# Mutating a minibinder against ribosome-binding factor A

The target was ribosome-binding factor A from Oscillospiraceae.

Target sequence: MASTKIERLNEDIKRELISIVSQMKDPRLDCFLTIMRVETAPDLTNAKVHISVLEGDQACEDAIKALKKGQGFIRGELSKRLHIKRSPEFTFVKDEGAAYAQKINEILRNINKNDN

Starting binder sequence: SILKLLAQPGQAEGLKSGDKEKFQEFVKNVALKEMPKEEIIKMLKDPLIQEFFKQRFIAQGYSEKEAEELIKLMIKYIEEIQ

Structure prediction before any mutation:
């Protein structure tokens, strides 16, 4: 199925953000962070990045603070890697669905439940 | 957690190098104490668990394609444990 241009950009940004964030040394990013989706505005000036952290809500809030502080580094690296003149400004938010973390926890719980 | 144990960077390097015995020894000595082999395999085949590992491998410097291959290799090596 063919993707739209903006959807392809979102996928490229997501992939690069995973790599860029892994290079950041802030201790608040020493966690199991998952980038759930990237939503880039049609005019390409802003993007919302939804994240989930396996360690829970407090760790997620701390990670968001670190990402916000590091936005200059993130945008600079992204521009280099995607060969674009200017990266969007990023807003990092906790994934409101919580479905990813909840589903992983359910999978682990169901496995333990079946150990009888 | 078993997810954290299997996602450690040393495990991905052993998988990529093809050091099957190193990976299998880790699984036998650590992961199987947490969860039976069949349950680990079932977990690793779940699409949400595969996305978790894919992002962990990408964070370790692997391409998306390499990360997907590492997940398949991980399952294969665990299936082959006696």
């Amino acid at each position: 199925m063919a993707s739209t241009k903006i959807e392809r950009l979102n996928e490229d940004i997501k992939r690069e953000l995973i790599s860029i964030v892994s290079q950041m040394k802030d201790p608040r990013l020493d966690c199991f962070l998952t980038i759930m989706r990237v939503e880039t505005a049609p005019d390409l000036t802003n993007a919302k990045v939804h994240i989930s952290v396996l360690e829970g809500d407090q760790a997620c809030e701390d990670a968001i603070k670190a990402l916000k502080k590091g936005q200059g580094f993130i945008r600079g690296e992204l521009s280099k890697r995607l060969h674009i003149k200017r990266s969007p400004e990023f807003t990092f938010v906790k994934d409101e669905g919580a479905a990813y973390a909840q589903k992983i926890n359910e999978i682990l719980r169901n496995i333990n439940k079946n150990d009888n | 957690s078993i997810l954290k144990l299997l996602a450690q960077p040393g495990q991905a390097e052993g998988l990529k190098s093809g050091d099957k015995e190193k990976f299998q020894e880790f699984v036998k000595n650590v992961a199987l104490k947490e969860m039976p082999k069949e349950e680990i395999i079932k977990m690793l085949k779940d699409p949400l668990i595969q996305e978790f590992f894919k992002q962990r491998f990408i964070a370790q410097g692997y391409s998306e394609k390499e990360a997907e291959e590492l997940i398949k290799l991980m399952i294969k090596y665990i299936e082959e444990i006696q």

Every structure and outcome described here was computed, and none rests on a measurement.

## Step 1: Tryptophan for Phe52, asparagine for Gln55

With tryptophan in place of Phe52 and asparagine in place of Gln55, both in helix 5, the binder ranked higher and became the parent for further mutations. Trp52 kept phenylalanine's contact with target Phe32 but gave up target Leu54 and a backbone hydrogen bond to target Tyr100. Asn55, though shorter than glutamine, still lay against target Ile18 and Thr34 and hydrogen-bonded to the backbone of target Ile35.

The binder shifted, bringing its Glu51 against target Thr34 and Met36, while its Arg56 left target Phe32 and its Ala59 lost a backbone hydrogen bond to target Ser22. Neither mutation could be credited alone.

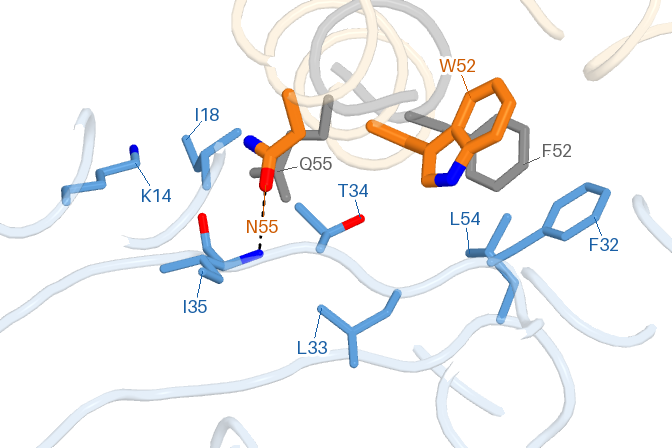
Trp52 and Asn55 (orange) replace Phe52 and Gln55 (gray) near target Ile18, Phe32, Thr34 and Ile35 (blue). Only one of the repeated predictions is pictured each time, with dashes for its possible hydrogen bonds; the discussion ignores those that don't recur across predictions.

## Step 2: Glutamate for Asn55, tryptophan for Ala59

Glutamate in place of Asn55, with tryptophan in place of Ala59, was predicted to impair binding severely. The binder could no longer be placed reliably. Glutamate lacks the amide's hydrogen-bond donor, and tryptophan may have been too large where alanine had just grazed target Ile18 and Ser22.

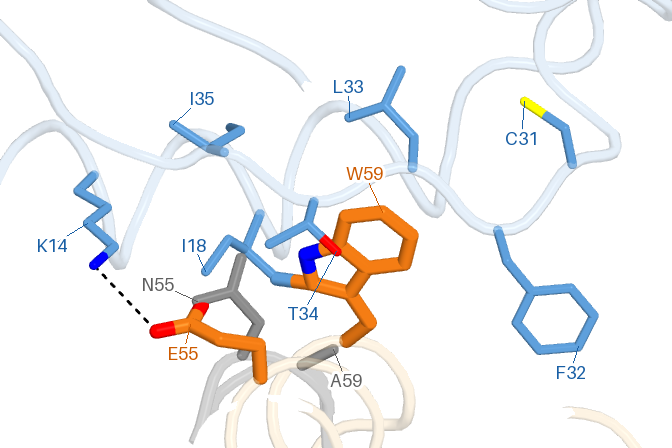
Glu55 and Trp59 replace Asn55 and Ala59, with target Ile18, Thr34 and Ile35 drawn.

## Step 3: Methionine for Leu3

Methionine in place of Leu3, in helix 1, ranked lower than the parent. Leucine had touched target Phe32 and Ile111, whereas methionine retained only Phe32. The binder also moved, and its Leu48 lost target Tyr100. Branched leucine may have bridged these nonpolar residues better than a flexible, unbranched chain.

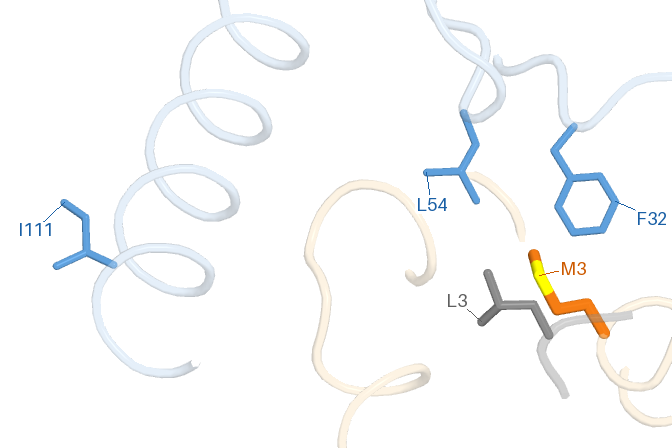
Methionine replaces binder Leu3, with target Phe32, Leu54 and Ile111 shown.

## Step 4: Tryptophan for Met43

Tryptophan in place of Met43, in helix 4, was predicted to diminish binding greatly. Methionine had only brushed target Ile111, while the indole ring settled against target Ile107. This seemingly suitable hydrophobic contact did not explain the decline.

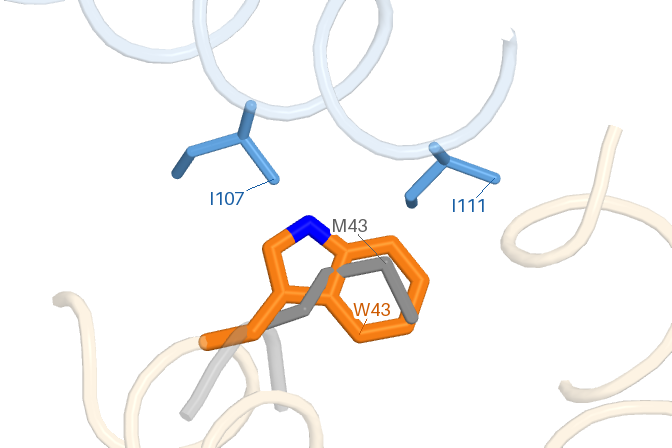
Tryptophan replaces binder Met43 near target Ile107 and Ile111.

## Step 5: Tryptophan for Glu51

The variant with tryptophan in place of Glu51 ranked far worse, and its position on the target was uncertain. In helix 5 of the parent, glutamate had formed a salt bridge with target Lys14 and rested against target Thr34 and Met36. Lost charge, added bulk or both could have been responsible.

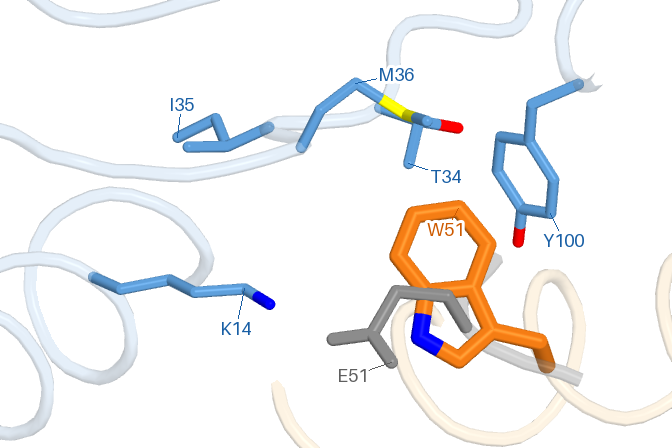
Tryptophan replaces binder Glu51, with target Lys14, Thr34 and Met36 drawn.

## Step 6: Arginine for Leu48

Arginine in place of Leu48, also in helix 5, was predicted to be very harmful. Leucine had nestled among target Met36, Leu54, Tyr100 and Ile104, but arginine yielded no dependable model of the complex. Burying a charge in such nonpolar surroundings was probably costly.

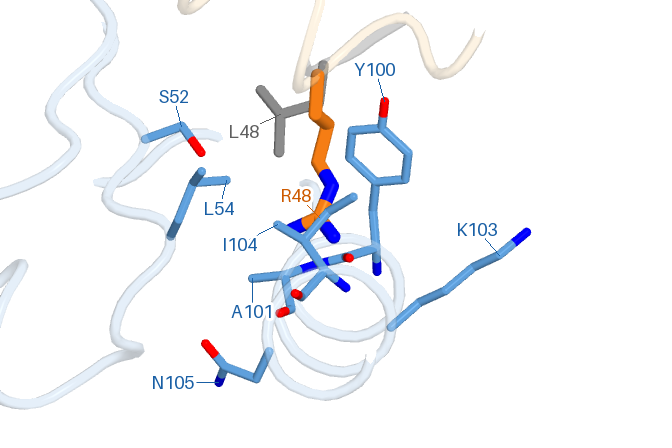
Arginine replaces binder Leu48, overlaid on the parent's pose near target Leu54, Tyr100 and Ile104.

## Step 7: Leucine for Met35, valine for Asn55

Leucine in place of Met35, combined with valine in place of Asn55, ranked far lower. No convincing arrangement of the partners emerged. Valine's side chain cannot reproduce asparagine's hydrogen bond to the backbone of target Ile35, although changing Met35, a loop residue that had leaned on target Ile111, may also have mattered.

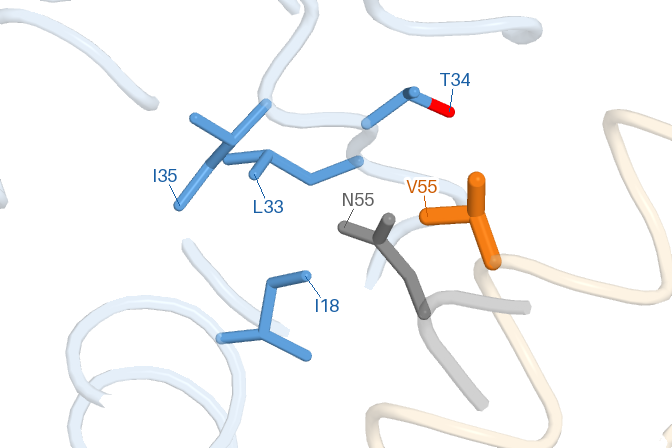
Valine replaces binder Asn55, with target Ile18, Thr34 and Ile35 shown.

## Step 8: Tryptophan for Leu48

Tryptophan in place of Leu48 was predicted to impair binding. The ring kept target Met36 and Leu54, reached target Ala101 and Ser52, and hydrogen-bonded to that serine, but it lost target Tyr100 and Ile104. The new interactions apparently did not compensate for leucine's fit against the target helix.

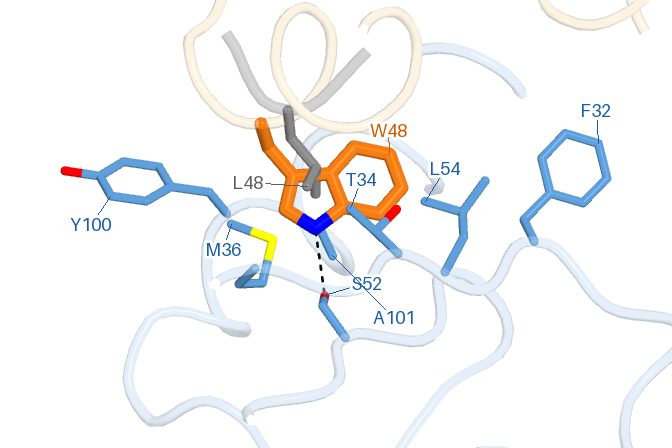
Tryptophan replaces binder Leu48 among target Met36, Ser52, Leu54 and Ala101.

## Step 9: Isoleucine for Leu48, glutamine for Asn55

With isoleucine in place of Leu48 and glutamine in place of Asn55, the binder ranked much worse. Ile48 touched target Tyr100 and Lys103, abandoning target Met36, Leu54 and Ile104, and binder Glu51 also lost Met36. Gln55 preserved asparagine's interactions and added packing against target Ile35. The contacts thus pointed to altered branching at position 48, though neither mutation was tested alone.

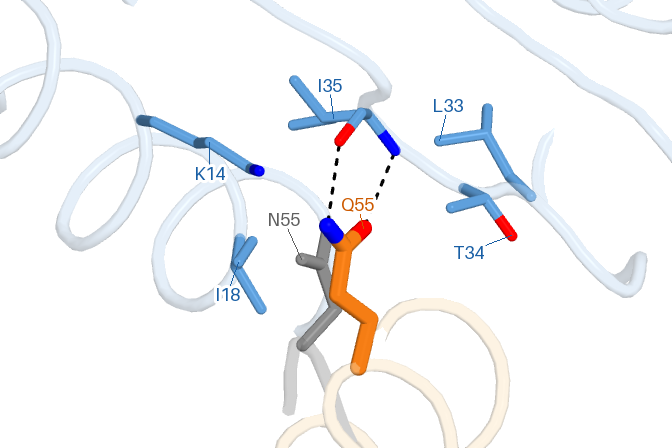
Glutamine replaces binder Asn55 beside target Ile18, Thr34 and Ile35.

## Step 10: Valine for Met35

Valine in place of Met35 was predicted to diminish binding. Both side chains met target Ile111, although binder Leu48 lost target Tyr100 in the variant. The local contacts offered no explanation; perhaps a short, beta-branched residue suited the loop less well.

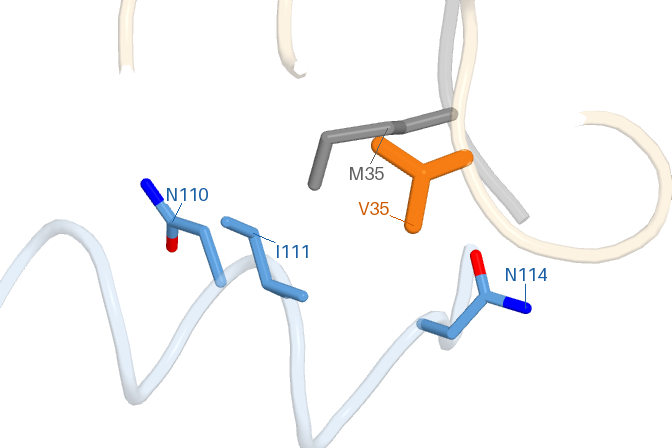
Valine replaces binder Met35 near target Asn110, Ile111 and Asn114.

## Step 11: Threonine for Pro47

Threonine in place of Pro47 was predicted to improve binding, and this variant became the parent. Proline had grazed target Tyr100, while threonine made no lasting contact. Binder Leu48 lost Tyr100, showing that this contact was dispensable, and binder Glu51 lost target Thr34. Since the contacts did not explain the gain, it may have come from freeing the backbone at the start of helix 5.

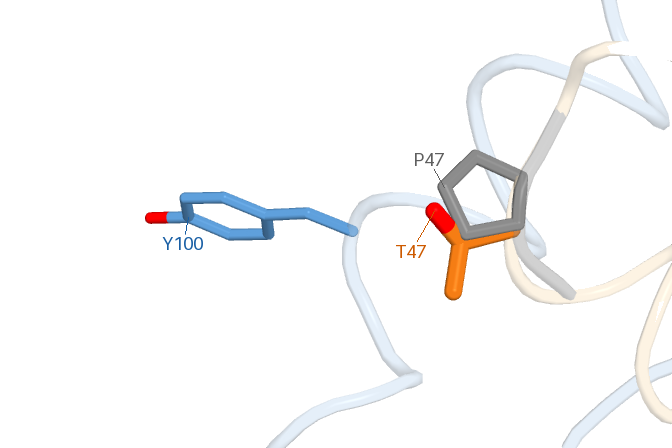
Threonine replaces binder Pro47, with target Tyr100 drawn.

## Step 12: Tryptophan for Lys4, threonine for Asp46

Tryptophan in place of Lys4, together with threonine in place of Asp46, ranked far lower than the new parent. In helix 1, Trp4 lay against target Phe32 as lysine had. In the loop, Thr46 reached target Ile104, whereas aspartate had lacked a consistent partner. These contacts left the loss unexplained.

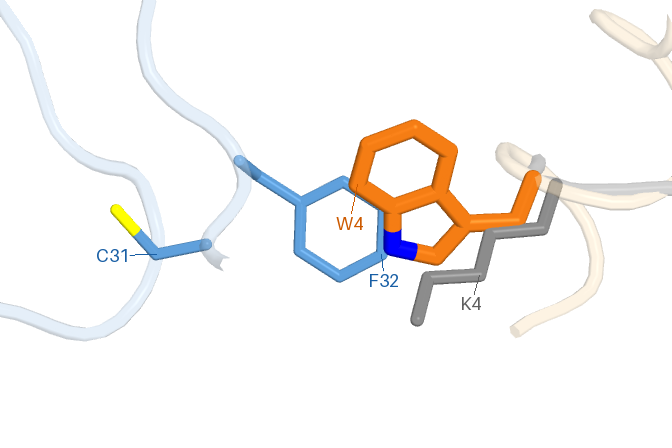
Tryptophan replaces binder Lys4 near target Cys31 and Phe32.

## Step 13: Asparagine for Ile49

Asparagine in place of Ile49 was predicted to be strongly harmful. Although isoleucine had only skimmed target Leu54, the variant had no well-defined placement. Asparagine is polar and a poor helix former, so it may have disturbed helix 5 or its hydrophobic face.

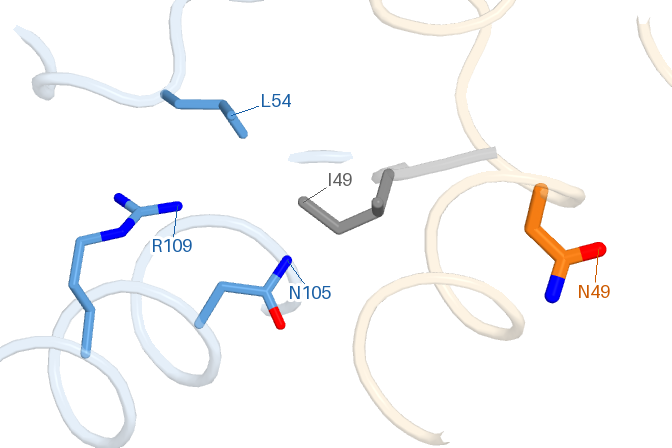
Asparagine replaces binder Ile49, superimposed on the parent's pose with target Leu54, Asn105 and Arg109.

## Step 14: Glutamine for Asp46, valine for Ile49

A binder carrying glutamine in place of Asp46 and valine in place of Ile49 ranked far worse. Gln46 gained a glancing contact with target Ile107, and Val49 exchanged a faint contact with target Leu54 for one with target Ile104. Such marginal changes did not account for so large a drop.

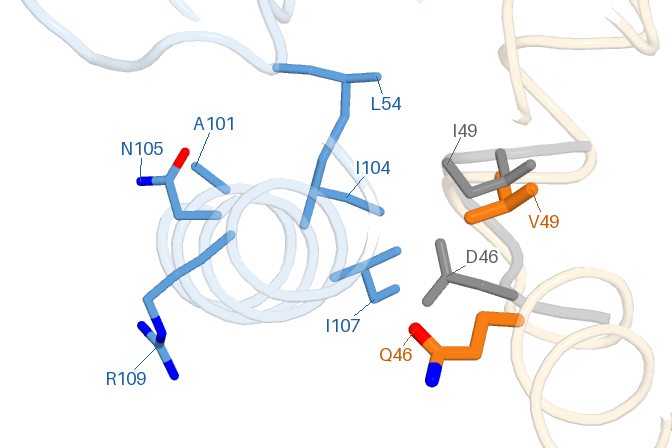
Gln46 and Val49 replace Asp46 and Ile49 near target Leu54, Ile104 and Ile107.

## Step 15: Leucine for Trp52

Leucine in place of Trp52 was predicted to diminish binding sharply. Tryptophan had rested on target Phe32, and without it the complex could not be modelled with confidence. Because phenylalanine had also engaged Phe32, the site seemed to favor a broad aromatic surface over a smaller aliphatic one.

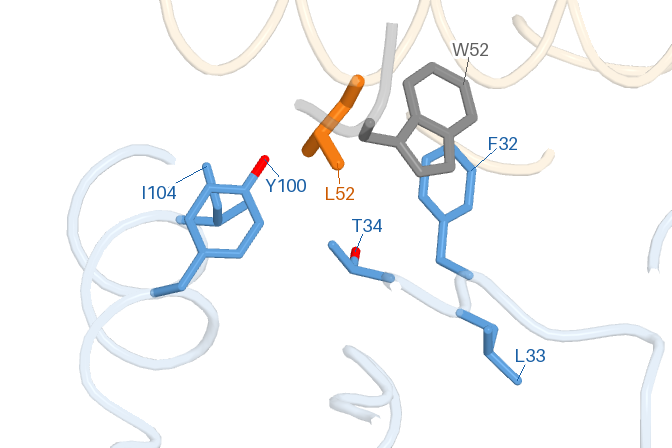
Leucine replaces binder Trp52, with target Phe32, Thr34 and Tyr100 shown.

## Step 16: Aspartate for Leu3, histidine for Asn55

Aspartate in place of Leu3, paired with histidine in place of Asn55, ranked much lower. The binding geometry was left unresolved. Aspartate put a charge where leucine had met target Phe32, and histidine may not have fitted asparagine's hydrogen-bonding site at target Ile35. Either could have caused the loss.

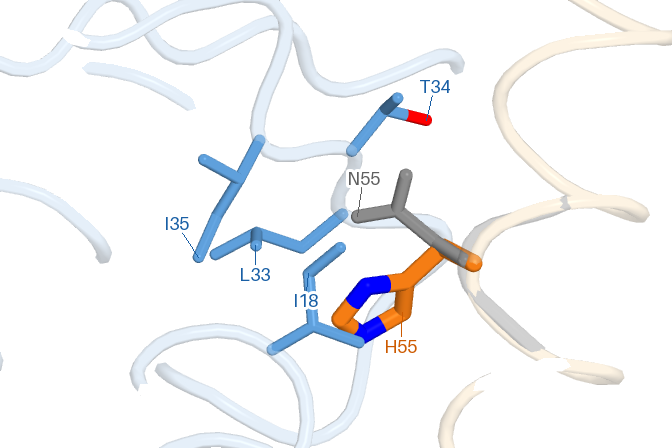
Histidine replaces binder Asn55, overlaid on the parent's pose near target Ile18, Thr34 and Ile35.

## Step 17: Glutamine for Glu39, aspartate for Glu51

Glutamine in place of Glu39 and aspartate in place of Glu51 were together predicted to be harmless but no help, so the parent was kept. In helix 4, Gln39 brushed target Asn114, where glutamate had made no persistent contact. Asp51 met target Met36 like the parent's Glu51, which by now lacked its salt bridge. The binder shifted, and its Leu48 regained target Tyr100. A shorter acid thus appeared sufficient, at least in this pairing.

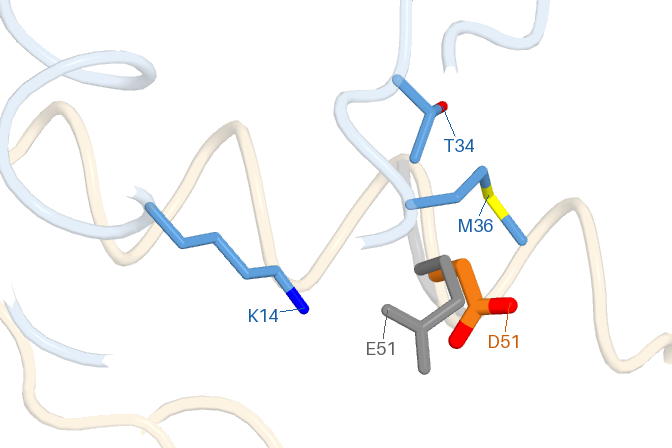
Aspartate replaces binder Glu51 near target Lys14, Thr34 and Met36.

## Step 18: Alanine for Gly14

Alanine in place of Gly14, in helix 2, was predicted to boost binding and was carried forward. Neither residue made a sustained contact with the target, although binder Leu48 recovered target Tyr100. Alanine favors helices more than glycine does, so a steadier binder fold was a plausible cause.

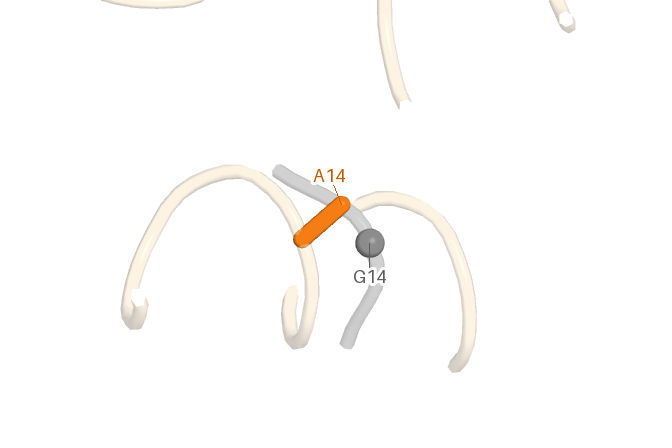
Alanine replaces binder Gly14, with no target residue near enough to draw.

## Step 19: Tryptophan for Met35

Tryptophan in place of Met35 ranked about level with the parent and was not retained. The ring lay against target Asn110 instead of Ile111. Meanwhile, binder Leu3 picked up target Ile111, and binder Ile49 moved from target Ile104 to Ile107. These exchanges may have offset one another.

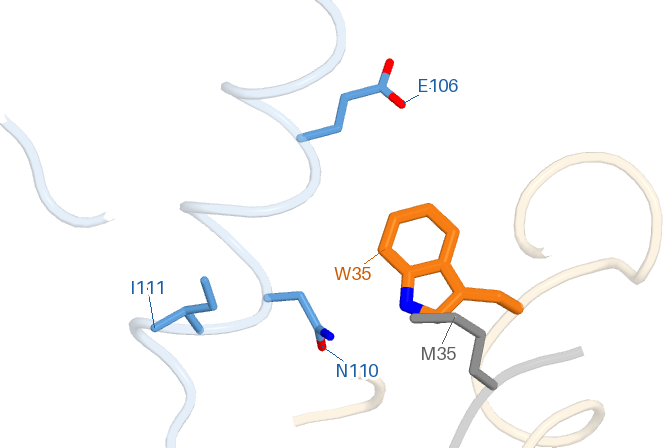
Tryptophan replaces binder Met35 near target Glu106, Asn110 and Ile111.

## The resulting design

The best design came from step 18 and ranked far higher than the starting binder, with a confidently predicted interface. It carried alanine in place of Gly14, threonine in place of Pro47, tryptophan in place of Phe52 and asparagine in place of Gln55.

Final binder sequence: SILKLLAQPGQAEALKSGDKEKFQEFVKNVALKEMPKEEIIKMLKDTLIQEWFKNRFIAQGYSEKEAEELIKLMIKYIEEIQ

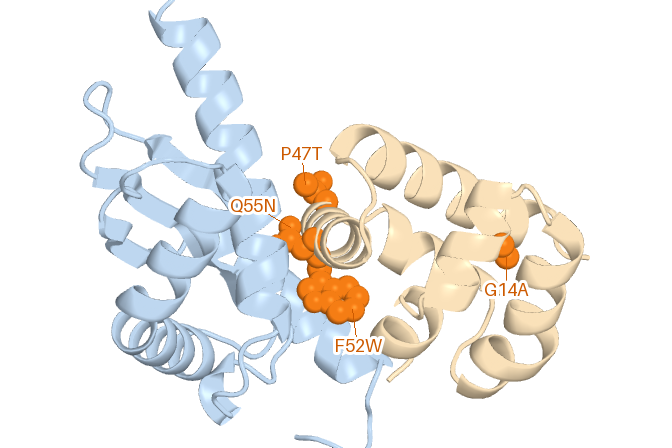
The final complex shows the target in pale blue and the binder in pale orange, with mutated side chains as orange spheres.

## What this target wants from a binder

The predictions favored a largely hydrophobic interface centered on binder helix 5. Position 48 did best with leucine, seated among target Met36, Leu54, Tyr100 and Ile104. Position 52 favored an aromatic ring against target Phe32, and position 49 suited isoleucine, which ended beside target Ile104. At position 55, a small amide combined packing against target Ile18 and Thr34 with a hydrogen bond to the backbone of target Ile35, although this position was never varied alone. Position 51 accepted either acidic residue next to target Met36.

Around this center, binder Leu3 and Lys4 covered target Phe32, binder Ile2, Met35 and Met43 gathered around target Ile111, and binder Ile58 met target Arg15 and Ile18. Ala14 and Thr47 were predicted to help without directly engaging the target.

The predictions argued against arginine at binder position 48, asparagine at 49, leucine at 52, methionine at 3, valine at 35, and tryptophan at 43, 48 or 51. They favored preserving the shape of the central side chains and reconsidering glycine and proline in the supporting helices, since extra bulk or a new contact did not by itself make a design rank higher.